# Reading a nanobody interface with UPF0738 protein AMD01_00695

The target is UPF0738 protein AMD01_00695 from Bacillaceae, possibly a single domain of it. Its binding site spans β-strands, adjoining loops and a neighboring helical surface.

Target sequence: MQKRIEVKKSHSDQDTVYLTSELFDGEITQASATGQMITDSDHVSFIYLVDINDQFTYVSLTKEVWPHLKEVLTHNKNVKLTINDTEIELPGVKEELSYLVENIEGNANYGDDMVNEVERVFLDKEEQ

Starting nanobody: QVQLVETGGGLVQPGGSLRLSCTASGFTFGYYIMNWVRQAPGKGLEWLSSILSNGGVSWYADSVKGRFTISRDNAKNTLYLQMNSLQPDDTAVYFCAKSAGNDLSPGMDYWGQGTQVTVSS

Co-folded model of the target and the binder:
Amino acid sequence: MQKRIEVKKSHSDQDTVYLTSELFDGEITQASATGQMITDSDHVSFIYLVDINDQFTYVSLTKEVWPHLKEVLTHNKNVKLTINDTEIELPGVKEELSYLVENIEGNANYGDDMVNEVERVFLDKEEQ
Amino acid sequence: QVQLVETGGGLVQPGGSLRLSCTASGFTFGYYIMNWVRQAPGKGLEWLSSILSNGGVSWYADSVKGRFTISRDNAKNTLYLQMNSLQPDDTAVYFCAKSAGNDLSPGMDYWGQGTQVTVSS
């Protein structure tokens, strides 16, 4: 069973979005970003896959951090993730997130909650 | 007009190998998680493996982990399942199935007709 950790805290500067996850249960002997994203429509989140100790961990990017994720798309920012005081870069977020948003837009397969929130934050309603 | 066509099944002896293919049409293949599922005689459906839309990550059921390998070639709209160390209880109809999205939770919305794999001494 893959572990899942949530990211509810973020901040940004001109060049970088910084994400902070909840604590990972256990020792981190190695962590590396896969460059791969997926959605979790039941939890209204995007998942970034991180390899921790040779197993995939689902890093859940919850709605609280989506405004900063939008900055990755609009201002081409780098992304860094802190897990248990270990900081890693997350490559590929702009490309993967753009692709997911495009696929989700108007796509009822993802369910109303996911589609509505993605369209609100990433496509039209951020300024409100 | 989603179509999924499985090929590559057949009769094989225990310990043998087979490679299944699934050719997809009627949708943007590279947008969706793809899956292999099987149904043994008189049994329900058993999920075997899934692969991300770009092929970067794959998951396996414990029953096939280490013996089966899922892969995809998005340029050819084709999904593969390499099956090694086959055992008689791997005898089943094997189905290719499309997920509804590149998502952890969506069900499988389209299925192929299946290809028979029979492992017998």

Every structure here is modeled, so read each effect on binding as a prediction rather than a measurement. Numbering runs sequentially along each chain, not by an antibody scheme. Each design mutates the incumbent, the best binder so far.

## The binding loops across the site

If S53→T and S105→L were the only differences from the starting nanobody, would binding remain the same? No, it is predicted to decrease. In CDR2, S53 only grazes target Y99, while S105 in CDR3 hydrogen-bonds to target D42. A leucine side chain cannot make that bond, which may matter, but the variant has no reliable pose and neither mutation is tested alone.

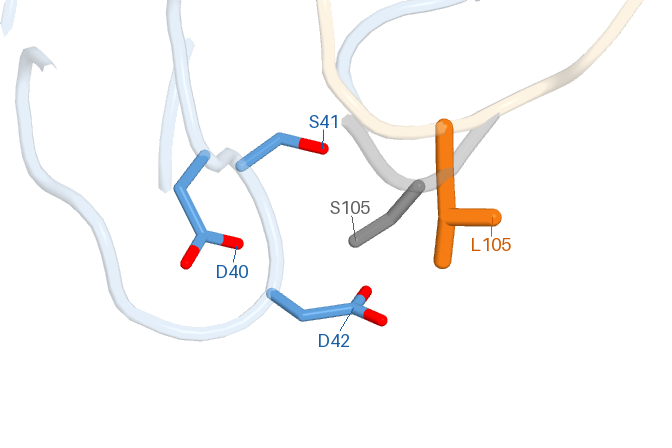
S105→L near target D40, S41 and D42, with the old side chain gray, the new one orange and target residues blue. Throughout, dashed lines are the polar contacts of just the one model drawn; the text follows the consensus of the predictions, so the two can differ.

Would you expect Y31→V with G56→T to help the binder engage? No, the pair should hinder engagement. Y31 in CDR1 rests against target Y99 and N103 and hydrogen-bonds to target E102, while G56 in CDR2 skims target Q36. Valine lacks tyrosine's reach and threonine lacks glycine's flexibility, but with the variant's placement uncertain, the cause stays open.

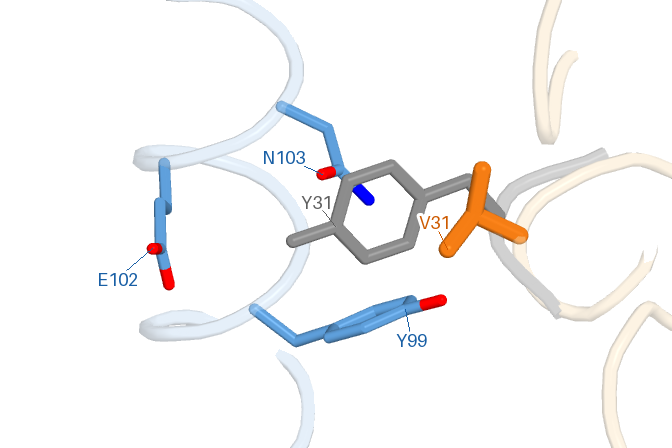
Y31→V beside target Y99, E102 and N103.

Is this a worse binder after Y31→F and L52→R? Yes, it is predicted to bind far worse. Phenylalanine removes the hydroxyl available to bond with target E102, and arginine brings a charge to where CDR2's L52 lies against target Q36 and I38. No dependable pose emerges to distinguish their effects.

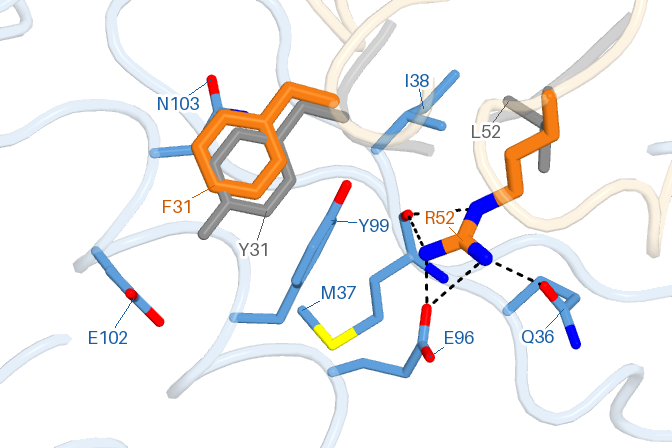
L52→R and Y31→F with target Q36, I38, Y99 and E102.

Can you tell me whether the G101→I variant binds less or more avidly than the incumbent? More avidly, by prediction. This CDR3 glycine hardly reaches target Y110, whereas isoleucine settles against target N109 and Y110 on the helical surface. Binder V57 also picks up target T34. The added packing seems to outweigh the backbone hydrogen bonds lost by binder G30, Y31 and A100. This design becomes the incumbent.

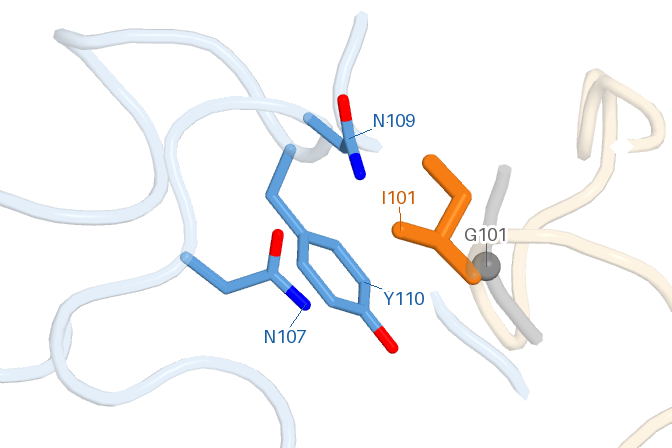
G101→I beside target N107, N109 and Y110.

## The strand surface around target I38

Does the L104→Q variant bind more tightly than the incumbent? No, its predicted binding is much weaker. L104 in CDR3 nestles among target I38, D40, I47 and Y58, and its backbone hydrogen-bonds to that of target T39. Glutamine yields no trustworthy pose; its polar amide is probably costly to bury on this largely hydrophobic patch.

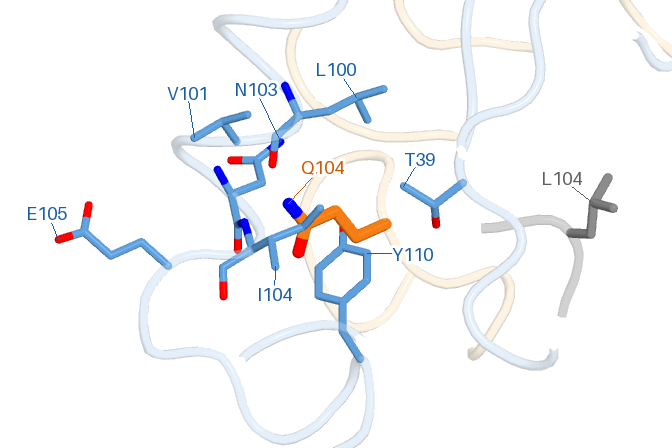
L104→Q, overlaid on the earlier design's pose, with target T39, L100 and Y110.

In your view, is L52→G with L104→D a gain or a loss? Seemingly a large loss in computed binding. Both leucines normally touch target I38. Glycine removes one side chain, and aspartate puts a negative charge where the other meets target D40. Lost hydrophobic contact and repulsion are plausible causes, though the variant cannot be placed with confidence.

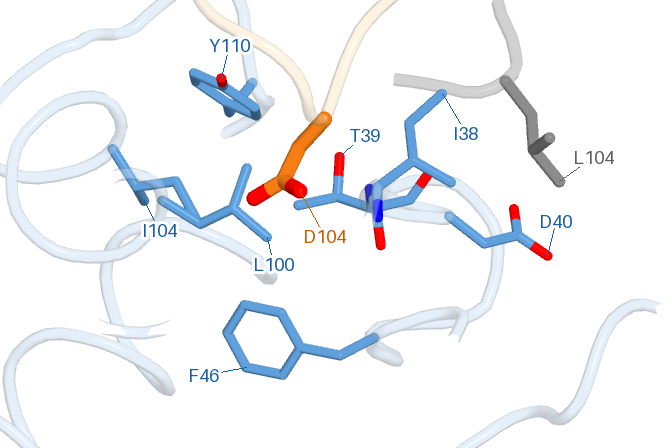
L104→D, overlaid on the earlier design's pose, with target I38, T39 and D40.

If only N54→T and L104→W were changed, would binding hold steady? No, it is predicted to fall sharply. N54 in CDR2 hydrogen-bonds to target Q36 and E96, which threonine may not reach. Tryptophan is hydrophobic but may be too bulky for leucine's place. Without a reliable pose, both explanations remain conjecture.

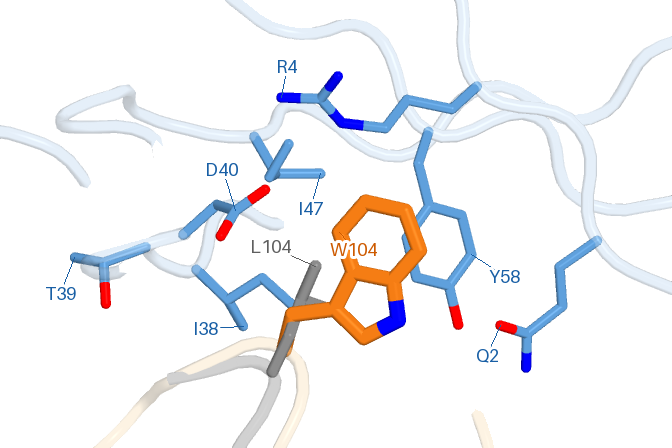
L104→W among target I38, D40, I47 and Y58.

Would you expect Y31→R with L104→F to help? No, they should hinder binding. R31 still leans on target Y99 and adds a backbone hydrogen bond to it. F104 keeps the backbone bond to target T39 but loses target I38 and I47, suggesting that a flat ring fits less well than a branched chain. Binder D103 also sits close to the like charge of target D40. Either mutation could be responsible.

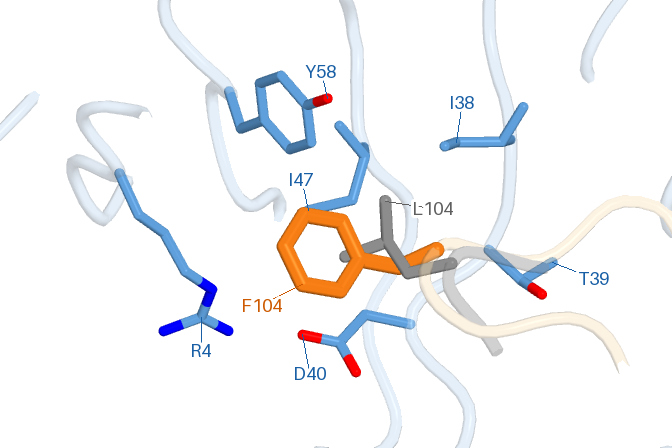
L104→F among target I38, D40, I47 and Y58.

Is the binder worse than the incumbent after L52→R alone? Yes, far worse in the prediction. No convincing pose remains, and this time the cost belongs to arginine. Leucine's seat against target Q36 and I38 appears to suit a nonpolar side chain, which may also explain the earlier result with Y31→F.

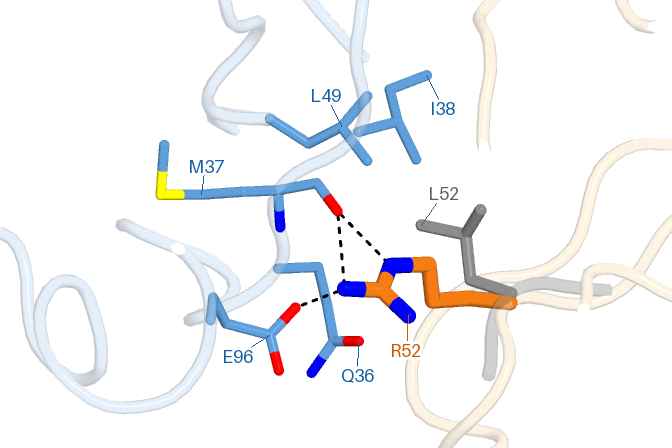
L52→R near target Q36, I38, L49 and E96.

## The patch around target L49 and F56

May I ask whether V57→Y with W59→K binds less or more avidly? Less avidly, the model suggests. In CDR2, V57 fits among target T34, Q36, L49 and F56, of which tyrosine retains only F56. W59 lies against target L49 and Y58 and hydrogen-bonds to the latter, while lysine scarcely meets it. Both positions lose contact, so both may contribute.

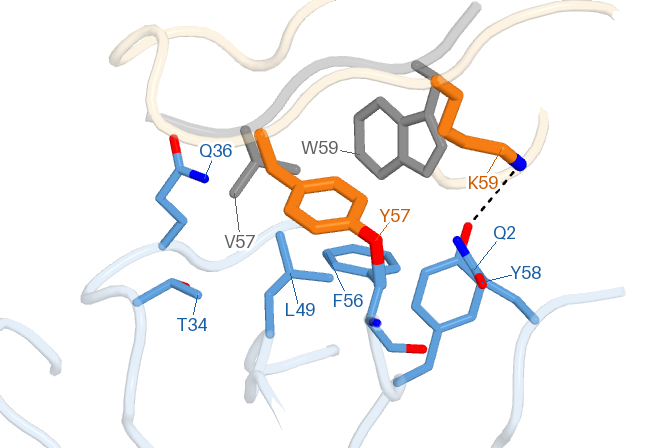
V57→Y and W59→K with target T34, Q36, L49, F56 and Y58.

Does Y31→S with V57→A hold the target more tightly? No, predicted binding is weaker. Serine trades packing against target Y99 for hydrogen bonding to it. Alanine reaches only target F56, and binder L52 loses its contact with target I38. Thinner coverage of the strands is a likely cause, although the serine's share is unknown.

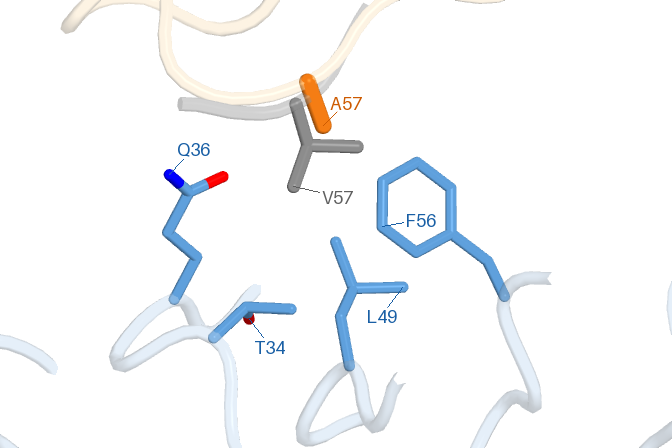
V57→A beside target T34, Q36, L49 and F56.

Would you call V57→I with I101→D a gain or a loss? Seemingly a heavy loss in modeled binding. Isoleucine enlarges position 57 only modestly, whereas aspartate replaces the hydrocarbon against target N109 and Y110 with a charge. Chemistry makes aspartate the stronger suspect, but there is no dependable pose to check.

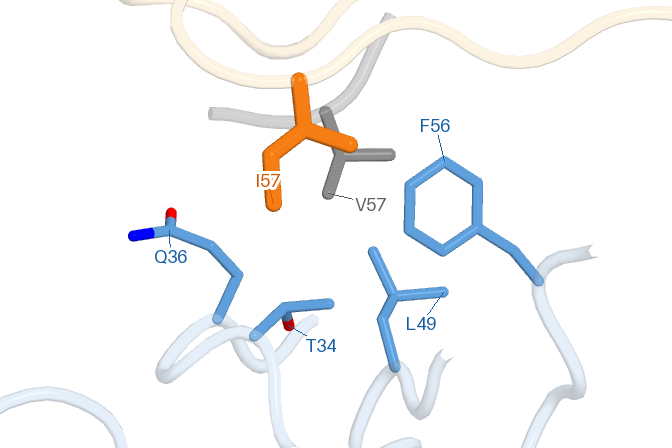
V57→I beside target T34, Q36, L49 and F56.

## CDR3 along target T39

If G55→A and N102→T were the only differences, would binding remain the same? No, it is expected to decrease. Position 55 in CDR2 just brushes target Q36 either way. In CDR3, T102 preserves asparagine's backbone hydrogen bonds to target T39 and Y110 and also touches target I38 and L100. These contacts do not explain the decline.

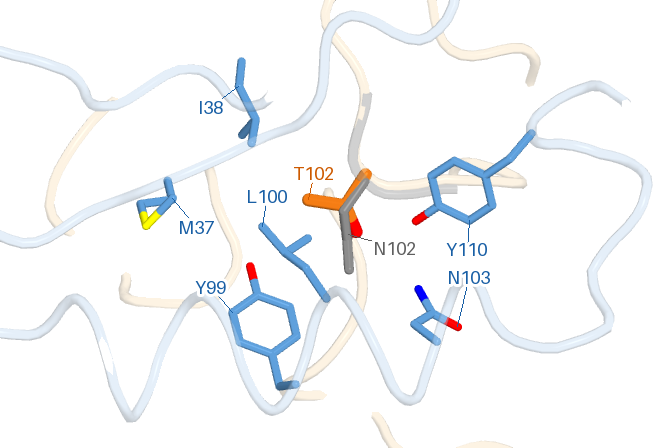
N102→T near target I38, L100 and Y110.

Would you expect Y32→T with L104→I to help engagement? Yes, the pair should help. Position 32 in CDR1 makes no persistent target contact before or after. I104 gives up target I47 but retains target I38, D40 and Y58 and the backbone bond to T39. The patch seems to accept another branched hydrophobic residue, though the contacts reveal no source for the gain. Both mutations join the incumbent.

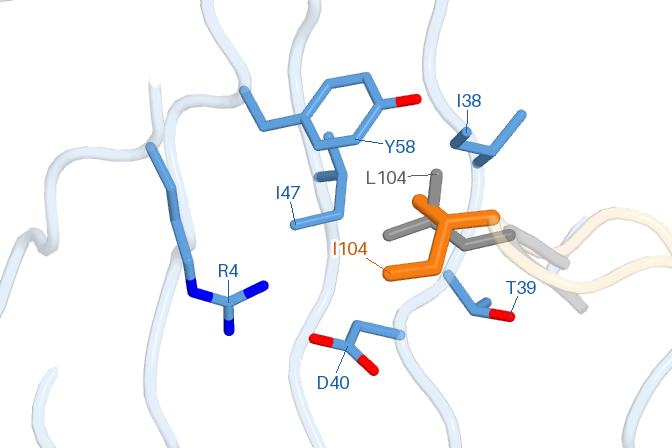
L104→I among target I38, D40, I47 and Y58.

Is this a worse binder after N102→Y and I104→Y? Yes, it is computed to bind worse. Both tyrosines keep their predecessors' contacts, Y102 adds target I38, and binder W59 gains contact with target Y58. Binder D103, however, comes close to target D40. Repulsion or crowding might offset the additions, but the contacts give no clear answer.

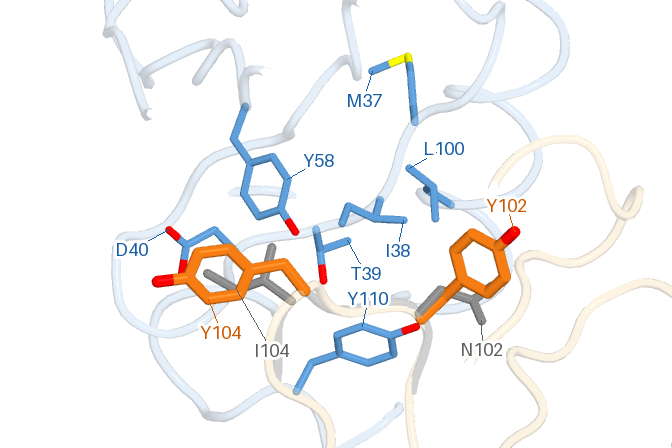
N102→Y and I104→Y with target I38, T39, D40, Y58 and L100.

## The helical and strand flanks

Can you tell me whether Y31→G with S53→R binds less or more avidly? More avidly, by prediction. S53 has no stable contact in the incumbent, but arginine forms a salt bridge with target E96, hydrogen-bonds to the backbone of target M37 and lies along target Y99. G31 exchanges packing on that tyrosine for a backbone hydrogen bond, and binder N102 gains a hydrogen bond to target N103. Removing the ring may make room for arginine, though neither mutation is isolated. Both are carried forward.

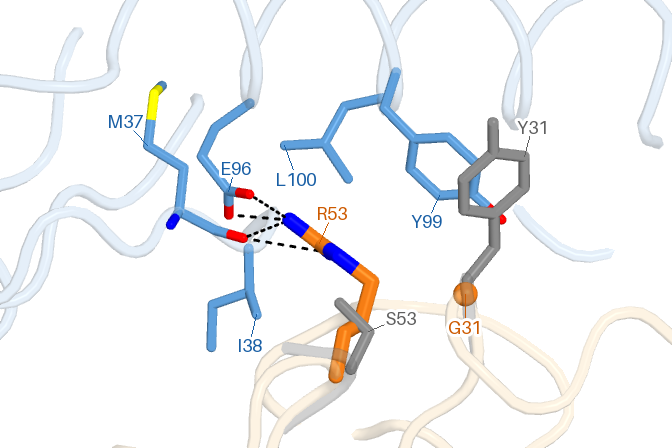
S53→R and Y31→G with target M37, E96 and Y99.

Does the W59→M variant bind more tightly than the incumbent? No, predicted binding is essentially unchanged. Tryptophan now rests on target Q2, L49 and F56. Methionine meets target Y58 instead, while binder V57 loses target L49. A flexible hydrophobic chain apparently serves about as well, and the incumbent keeps W59.

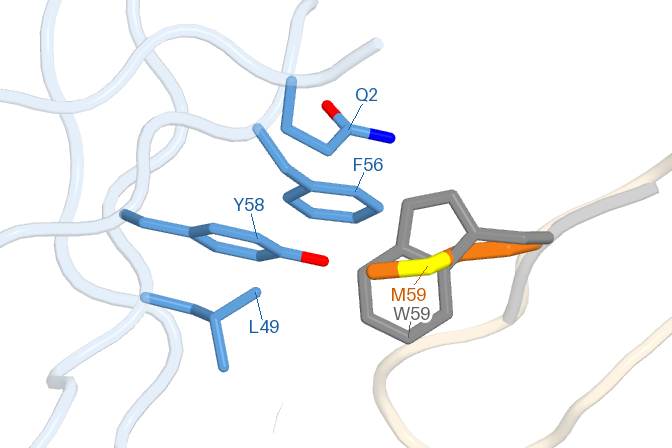
W59→M near target Q2, L49, F56 and Y58.

## The whole interface

The best design of the series carries Y31→G, Y32→T, S53→R, G101→I and L104→I. It is predicted to bind far better than the start, through a confidently modeled interface.

Its sequence: QVQLVETGGGLVQPGGSLRLSCTASGFTFGGTIMNWVRQAPGKGLEWLSSILRNGGVSWYADSVKGRFTISRDNAKNTLYLQMNSLQPDDTAVYFCAKSAINDISPGMDYWGQGTQVTVSS

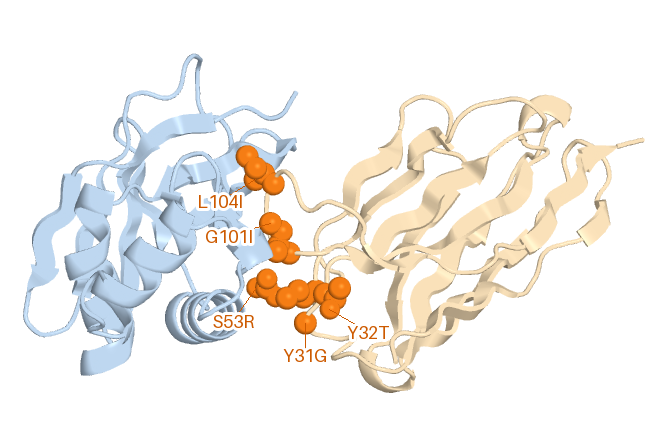
The final complex, with the target pale blue, the binder pale orange and side chains that differ from the start as orange spheres.

What, then, does this target want? On its strands, the predictions favor branched hydrophobic binder residues: L52 and I104 against target I38, and V57 beside target L49 and F56. Binder position 59 accepts tryptophan or methionine. On the helical side, they favor binder I101 against target N109 and Y110, and binder R53, paired with G31, reaching target E96 and Y99. Between these regions, the backbones of binder N102 and I104 bond to target T39, while binder D103 bonds to target T39 and S41.

The predictions argue most directly against arginine at binder position 52 and glutamine at 104. More tentatively, since the evidence comes from paired mutations, they discourage aspartate at 101 or 104, aromatic rings at 104, alanine or tyrosine at 57, lysine at 59 and replacing N102.